The target is a HEPN domain-containing protein from Chloroflexota, possibly just one domain of it.

Target sequence: MKENARFLLDKAQQAIGAAESLLRDGYRDFSAGRAYYAMFYTAEALLAEKELEFKKHVGVHRAFAEHYIKPRIFDKKYYQWLVATFNSRLVGDYAIRTEFDDDEVQGWIEQAKEFLNKAREFLENDPAGIREQSV

Starting binder: QSNLTIKILLEILRDDMDELEYYRSGYGDFGFDDDDDDDDDDDDSEINAIIIAKLQKQIQELMKMIEELLSQ

The two are predicted to dock like this:
């Protein structure tokens, strides 16, 4: 695993912790944003292992889909979660009414945890072979 | 501990400020589906304005929250 990939996985883990603290304190919108960033950092970590990085969020989404979803390395649900939380955190009609309830945000936090755990397992153990520091 | 809560808010503030700078530079791209590379310019400018306004509002709220926590 490359150093910057490990750094990004650690940032994803910290974002999950932040999301949990914010939700507990009643900051649902900020909690949802941290859940998204946990998934975003996870996708960035997977791309950083391939030495890919992008300036735009959508560039990360597209590259994650191309390199990990299209070849069926990761389940399509992880891409769907990433995009759904991206769209929900900044855009939509939530300014008109109550944005999220606690269960909805908790669900996104659990999704971020699952995605992070899958990515960490993949980068540490390579599902196709024996884990080895250098071949 | 309450110091950890302030640290969390400062991280969110930094991310929002970075995103604000990114979208204000005119390089922002909202929406991910689409294989057409031309419509980025027109549709993105209206969506970017909405995103910029939301980020500015979030930054103001974060600064208030941090100030309140520091005053306690």
């Amino acid at each position: 695993m490359k150093e910057n990939a490990r750094f990004l996985l650690d940032k994803a883990q910290q974002a999950i912790g932040a999301a949990e603290s914010l939700l507990r304190d009643g900051y649902r919108d900020f909690s949802a944003g941290r859940a998204y960033y946990a998934m975003f950092y996870t996708a960035e970590a997977l791309l950083a292992e391939k030495e890919l990085e992008f300036k735009k969020h959508v560039g990360v989404h597209r590259a994650f889909a191309e390199h990990y979803i299209k070849p069926r390395i990761f389940d399509k649900k992880y891409y769907q979660w990433l995009v759904a939380t991206f769209n929900s955190r900044l855009v939509g009609d939530y300014a008109i009414r109550t944005e999220f309830d606690d269960d909805e945000v908790q669900g996104w936090i659990e999704q971020a945890k699952e995605f992070l755990n899958k990515a960490r397992e993949f980068l540490e153990n390579d599902p196709a072979g024996i884990r080895e520091q250098s071949v | 501990q309450s110091n950890l809560t302030i640290k969390i808010l400062l991280e969110i503030l930094r991310d929002d400020m970075d995103e604000l700078e990114y979208y204000r530079s005119g390089y922002g791209d909202f929406g991910f589906d689409d294989d057409d590379d031309d419509d980025d310019d027109d549709d993105d400018s209206e969506i970017n304005a909405i995103i910029i306004a939301k980020l500015q509002k979030q930054i103001q709220e974060l600064m208030k929250m941090i100030e309140e926590l520091l005053s306690q």

Every structure and outcome here comes from computational prediction, and no binding has been measured.

## Step 1: Tyr22 to Leu

Tyr22, on the binder's first helix, rests against target Lys56. The sequence containing Leu here is predicted to bind more loosely, so the parent, the best design so far, stays. The variant has no reliable placement on the target. A flat ring may support the lysine's long side chain better than Leu can.

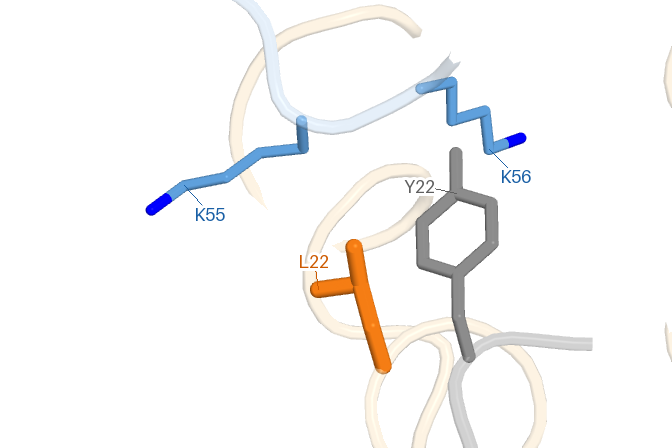
Tyr22 to Leu near target Lys55 and Lys56, with the old side chain gray, the new one orange and target residues blue. Only one of the repeated predictions is pictured each time, with dashes for its possible hydrogen bonds; only those that persist from model to model count as bonds in the text.

## Step 2: Gly31 to Glu

Gly31 lies in the binder's loop and makes no lasting contact with the target. With Glu, the prediction is no change in binding, and the parent stays. Glu finds no steady partner either, which probably explains why the added charge matters so little.

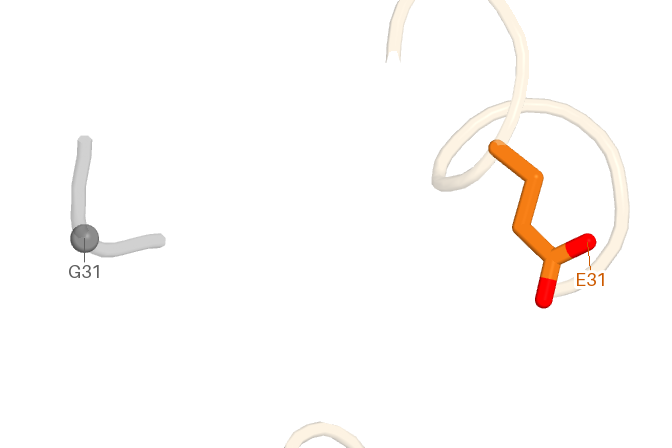
Gly31 to Glu, with the old binder overlaid on the new pose and no target residue close enough to draw.

## Step 3: Phe32 to Trp

Phe32, also in the binder's loop, leans on target Val58. Predicted binding strength for the Trp variant seems level with the parent, which is retained. Trp holds no stable contact, while the binder shifts and its Ile51 meets target Leu90. The Val58 contact appears dispensable, or else the shift compensates.

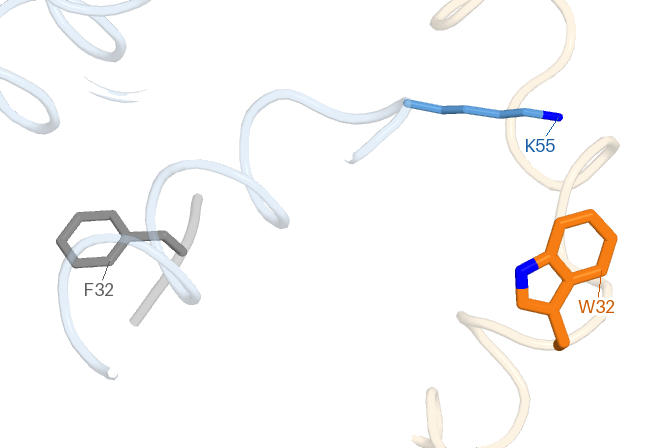
Phe32 to Trp near target Lys55, with the old binder overlaid on the new pose.

## Step 4: Ile12 to Tyr

Ile12, on the binder's first helix, nestles against target Leu22, Phe30 and Arg34. With Tyr, the binder is predicted to end up binding worse, and the mutation is dropped. No dependable pose emerges, plausibly because the ring is too large for the space between these helical residues.

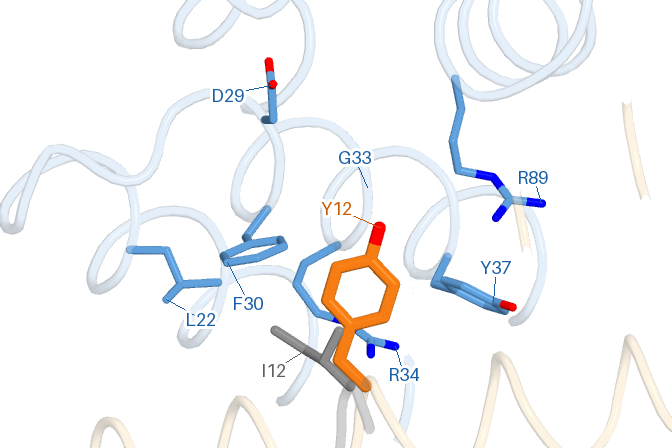
Ile12 to Tyr among target residues including Leu22, Phe30, Arg34 and Tyr37.

## Step 5: Tyr27 to Trp

The binder's Tyr27, a loop residue, only grazes target Lys56. When Trp replaces it, the modelled hold on the target persists unchanged, and the parent stays. The pose moves, again bringing binder Ile51 onto target Leu90, but Trp too merely brushes Lys56. A larger ring seems to add little at so peripheral a position.

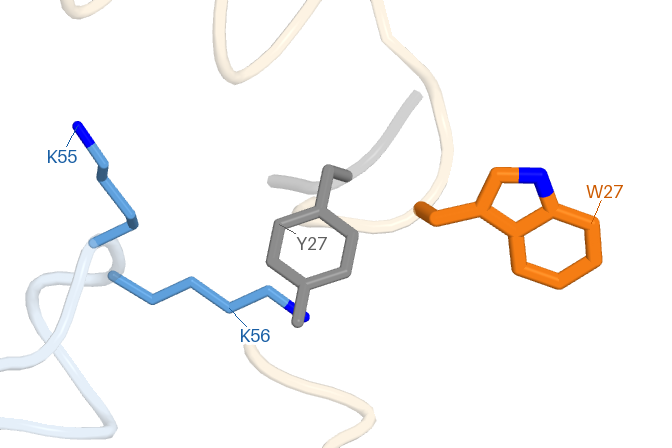
Tyr27 to Trp beside target Lys55 and Lys56.

## Step 6: Ile8 to Tyr

Ile8, on the binder's first helix, sits against target Ala18 and Leu22. The sequence containing Tyr here is expected to bind more loosely and is set aside. Its position on the target becomes uncertain. This small nonpolar patch likely suits a compact aliphatic side chain better than a long ring tipped with a hydroxyl.

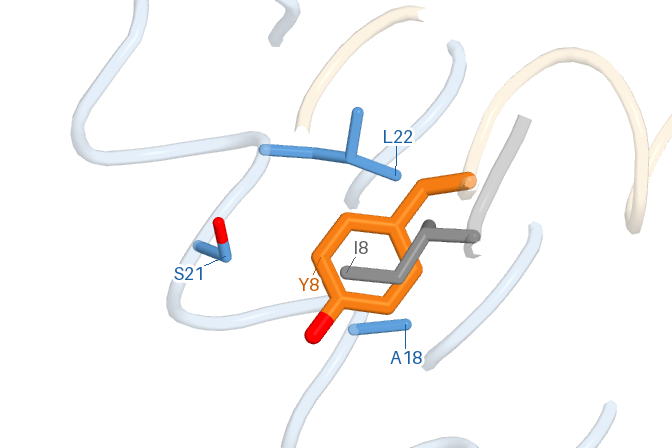
Ile8 to Tyr facing target Ala18, Ser21 and Leu22.

## Step 7: Met65 to Leu

Met65, on the binder's second helix, lies against the rings of target Tyr27 and Phe30. Leu here gives a far better predicted binder, which becomes the parent.

Leu touches the same two rings, but the binder settles differently. Its Leu9 now meets target Phe30, its Glu19 hydrogen-bonds to His57, and its Tyr23 rests on Lys56. In exchange, binder Ile12 leaves Phe30, Asp15 leaves Tyr37, and Glu19 loses a salt bridge to Arg89. A branched side chain, less flexible than Met, may seat the helix more firmly, with much of the benefit arising elsewhere along the interface.

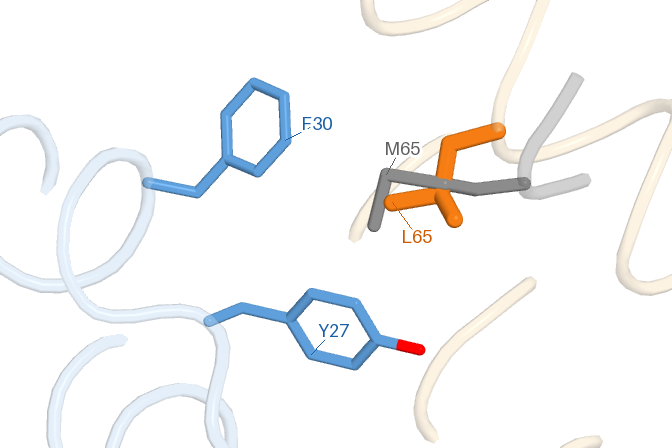
Met65 to Leu against target Tyr27 and Phe30.

## Step 8: Asp15 to Gln

Asp15, on the binder's first helix, forms a salt bridge with target Arg34. Predicted binding strength for the Gln variant is higher than for the parent, so it is carried forward alongside Leu65.

Gln hydrogen-bonds to target Arg34 and Tyr41 and lies against Tyr37, while binder Ile51 gains contact with Leu90. The salt bridge is evidently not required. A neutral side chain may be easier to bury beside these tyrosines than a short, charged carboxylate, so the new hydrogen bonds need not be the cause.

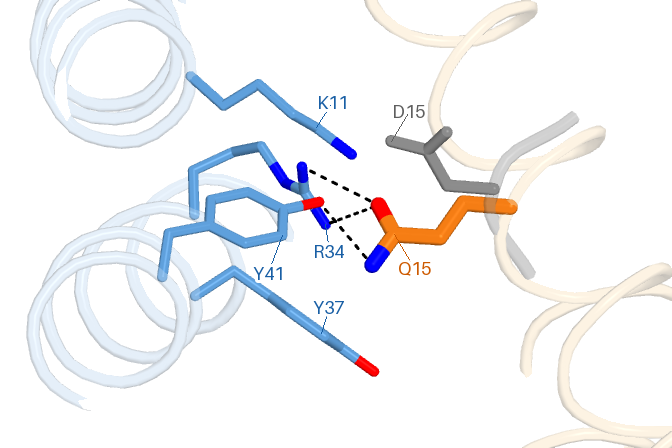
Asp15 to Gln among target Lys11, Arg34, Tyr37 and Tyr41.

## Step 9: Tyr22 to Phe

In the current parent, binder Tyr22 lies along target Lys55 and Lys56. As for Phe, the binder is expected to bind about as well as before, and Tyr stays. Phe keeps both lysine contacts, although binder Glu19 no longer presses against target His57. Together with the Leu result on the earlier parent, this suggests that the ring matters more than the hydroxyl.

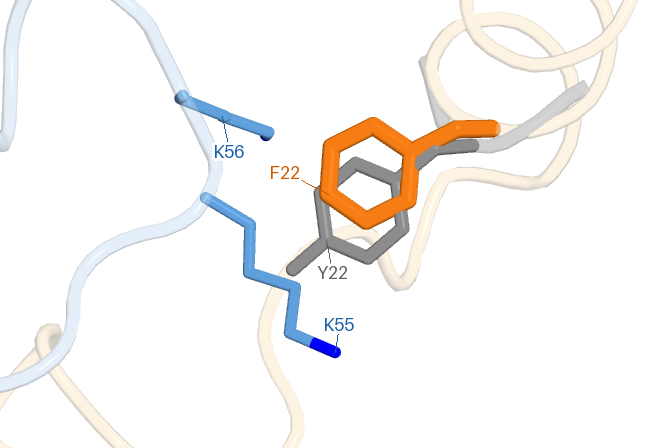
Tyr22 to Phe alongside target Lys55 and Lys56.

## Step 10: Phe32 to Leu

The binder's loop residue Phe32 now has no consistent contact with the target. When Leu is substituted, predicted binding holds steady, and the parent is kept. Leu also lacks a partner, and binder Ile51 slips off target Leu90 without apparent cost. As with Trp, position 32 seems to contribute little.

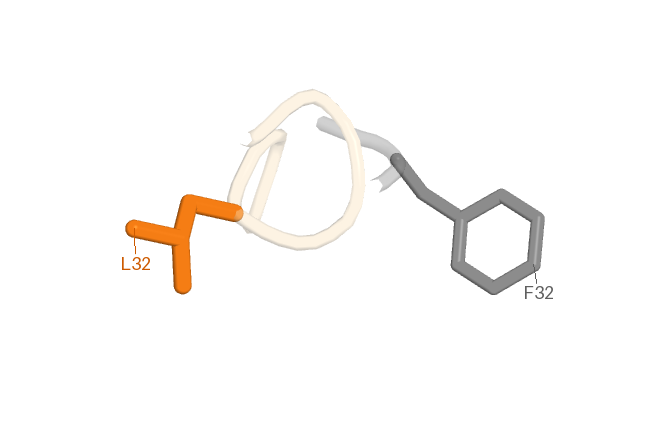
Phe32 to Leu, with the old binder overlaid on the new pose and no target residue close enough to draw.

## Step 11: Glu19 to Thr

Glu19, on the binder's first helix, hydrogen-bonds to target Tyr37 and His57 and also lies against the histidine. The sequence containing Thr is predicted to bind more loosely, so Glu stays. Thr scarcely reaches either residue. Although it can form hydrogen bonds, it is probably too short to bridge these two partners.

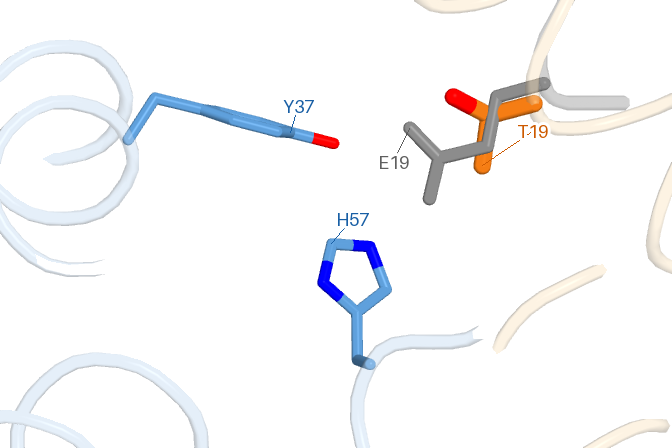
Glu19 to Thr near target Tyr37 and His57.

## Step 12: Leu65 to Ile

Binder Leu65 covers target Tyr27 and Phe30. Ile brings no predicted change in binding, and Leu is retained. Both ring contacts survive, though binder Ile47 loses touch with target Val58. The patch appears to accept either branched aliphatic shape.

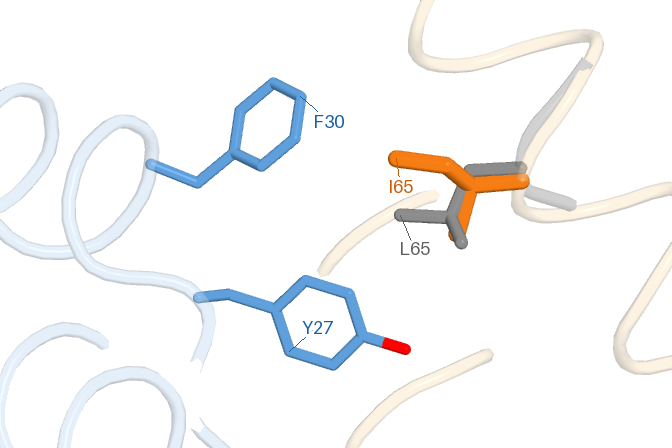
Leu65 to Ile against target Tyr27 and Phe30.

## Step 13: Ile51 to Thr

Ile51, on the binder's second helix, fits against target His57, Phe86 and Leu90. Computed binding strength for the Thr variant is lower than for the parent, which stays. Thr only skims all three, and a new contact from binder Ile47 to Phe86 does not make up for it. A smaller, polar side chain likely leaves this largely hydrophobic site underfilled.

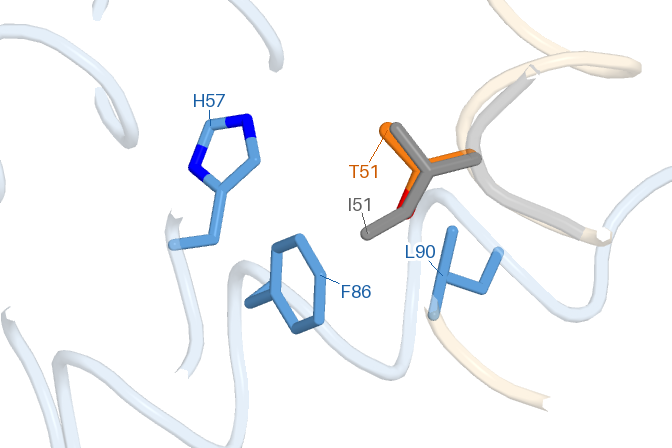
Ile51 to Thr facing target His57, Phe86 and Leu90.

## Step 14: Tyr23 to Thr

Tyr23, on the binder's first helix, lies against target Lys56 and His57 and hydrogen-bonds to the His57 backbone. With Thr, the binder ends up binding far worse in the prediction, and the mutation is discarded.

Thr makes no lasting contact. Binder Glu19 also stops pressing against target His57, Tyr22 leaves Lys56, and Ile50 leaves Leu90. Tyr23 thus appears to anchor its neighbours too, though this mutation cannot separate the roles of ring and hydroxyl.

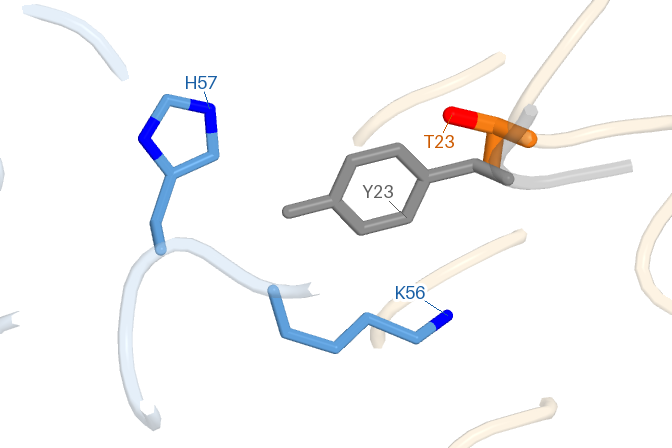
Tyr23 to Thr near target Lys56 and His57.

## Step 15: Gln15 to Leu

Binder Gln15 hydrogen-bonds to target Arg34 and Tyr41 and rests on Tyr37. When Leu takes its place, binding is expected to stay about the same, and Gln is kept. Leu only brushes target Lys11, Arg34 and Tyr41, and binder Ile51 loses its Leu90 contact. The hydrogen bonds therefore look optional, and the gain in step 8 may owe more to removing Asp.

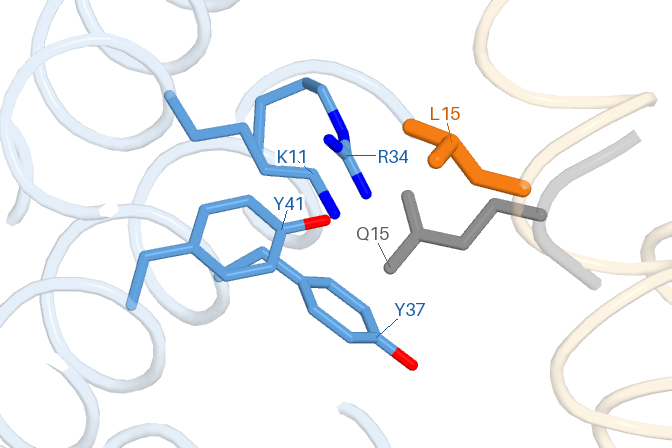
Gln15 to Leu among target Lys11, Arg34, Tyr37 and Tyr41.

## Step 16: Ile12 to Phe

In this parent, binder Ile12 sits against target Arg34. Phe here gives a far worse predicted binder, so Ile stays. The ring touches both Phe30 and Arg34 on the target, but binder Ile51 leaves Leu90 and Gln58 loses its hydrogen bond to Arg89. Since Tyr also fared badly, aromatic bulk is the likely problem, perhaps wedging the second helix away.

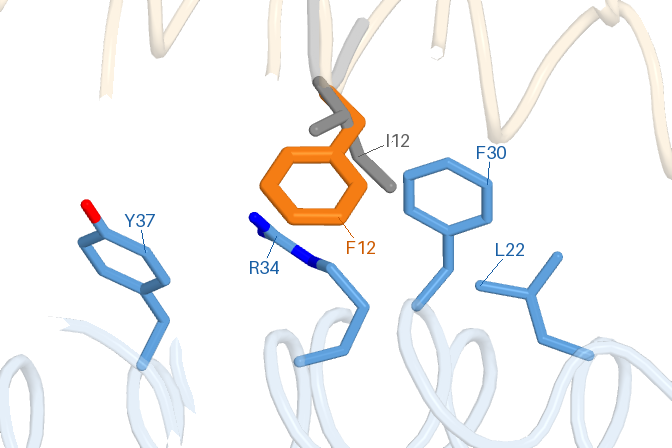
Ile12 to Phe among target Leu22, Phe30, Arg34 and Tyr37.

## What this target wants

The best design carries Met65 to Leu and Asp15 to Gln. It is predicted to bind far better than the starting binder, with a confidently modelled interface.

Final binder: QSNLTIKILLEILRQDMDELEYYRSGYGDFGFDDDDDDDDDDDDSEINAIIIAKLQKQIQELMKLIEELLSQ

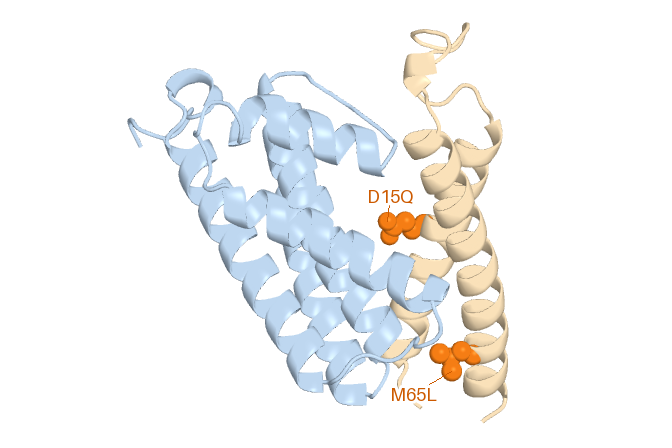
The final complex, with the target pale blue, the binder pale orange and the side chains that differ from the start as orange spheres.

On the binder's first helix, the predictions favor compact aliphatic residues at positions 8 and 12, facing target Ala18, Leu22 and Arg34. Position 15 does well with neutral Gln or Leu. Position 19 appears to need a long polar side chain, such as Glu, to reach target Tyr37 and His57. Tyr or Phe suits position 22, along target Lys55 and Lys56, and Tyr23 against Lys56 and His57 is especially worth preserving.

On the second helix, they favor hydrophobic bulk such as Ile at position 51, against target His57, Phe86 and Leu90, and Leu or Ile at 65, over target Tyr27 and Phe30. Binder Leu9, Gln58 and Leu62 also surround Phe30, but their preferences are untested. The mutations tried at loop positions 27, 31 and 32 make little difference.

The predictions argue against Tyr at binder position 8, aromatic rings at 12, Asp at 15, Leu at 22, Met at 65, and shortening positions 19, 23 or 51 to Thr.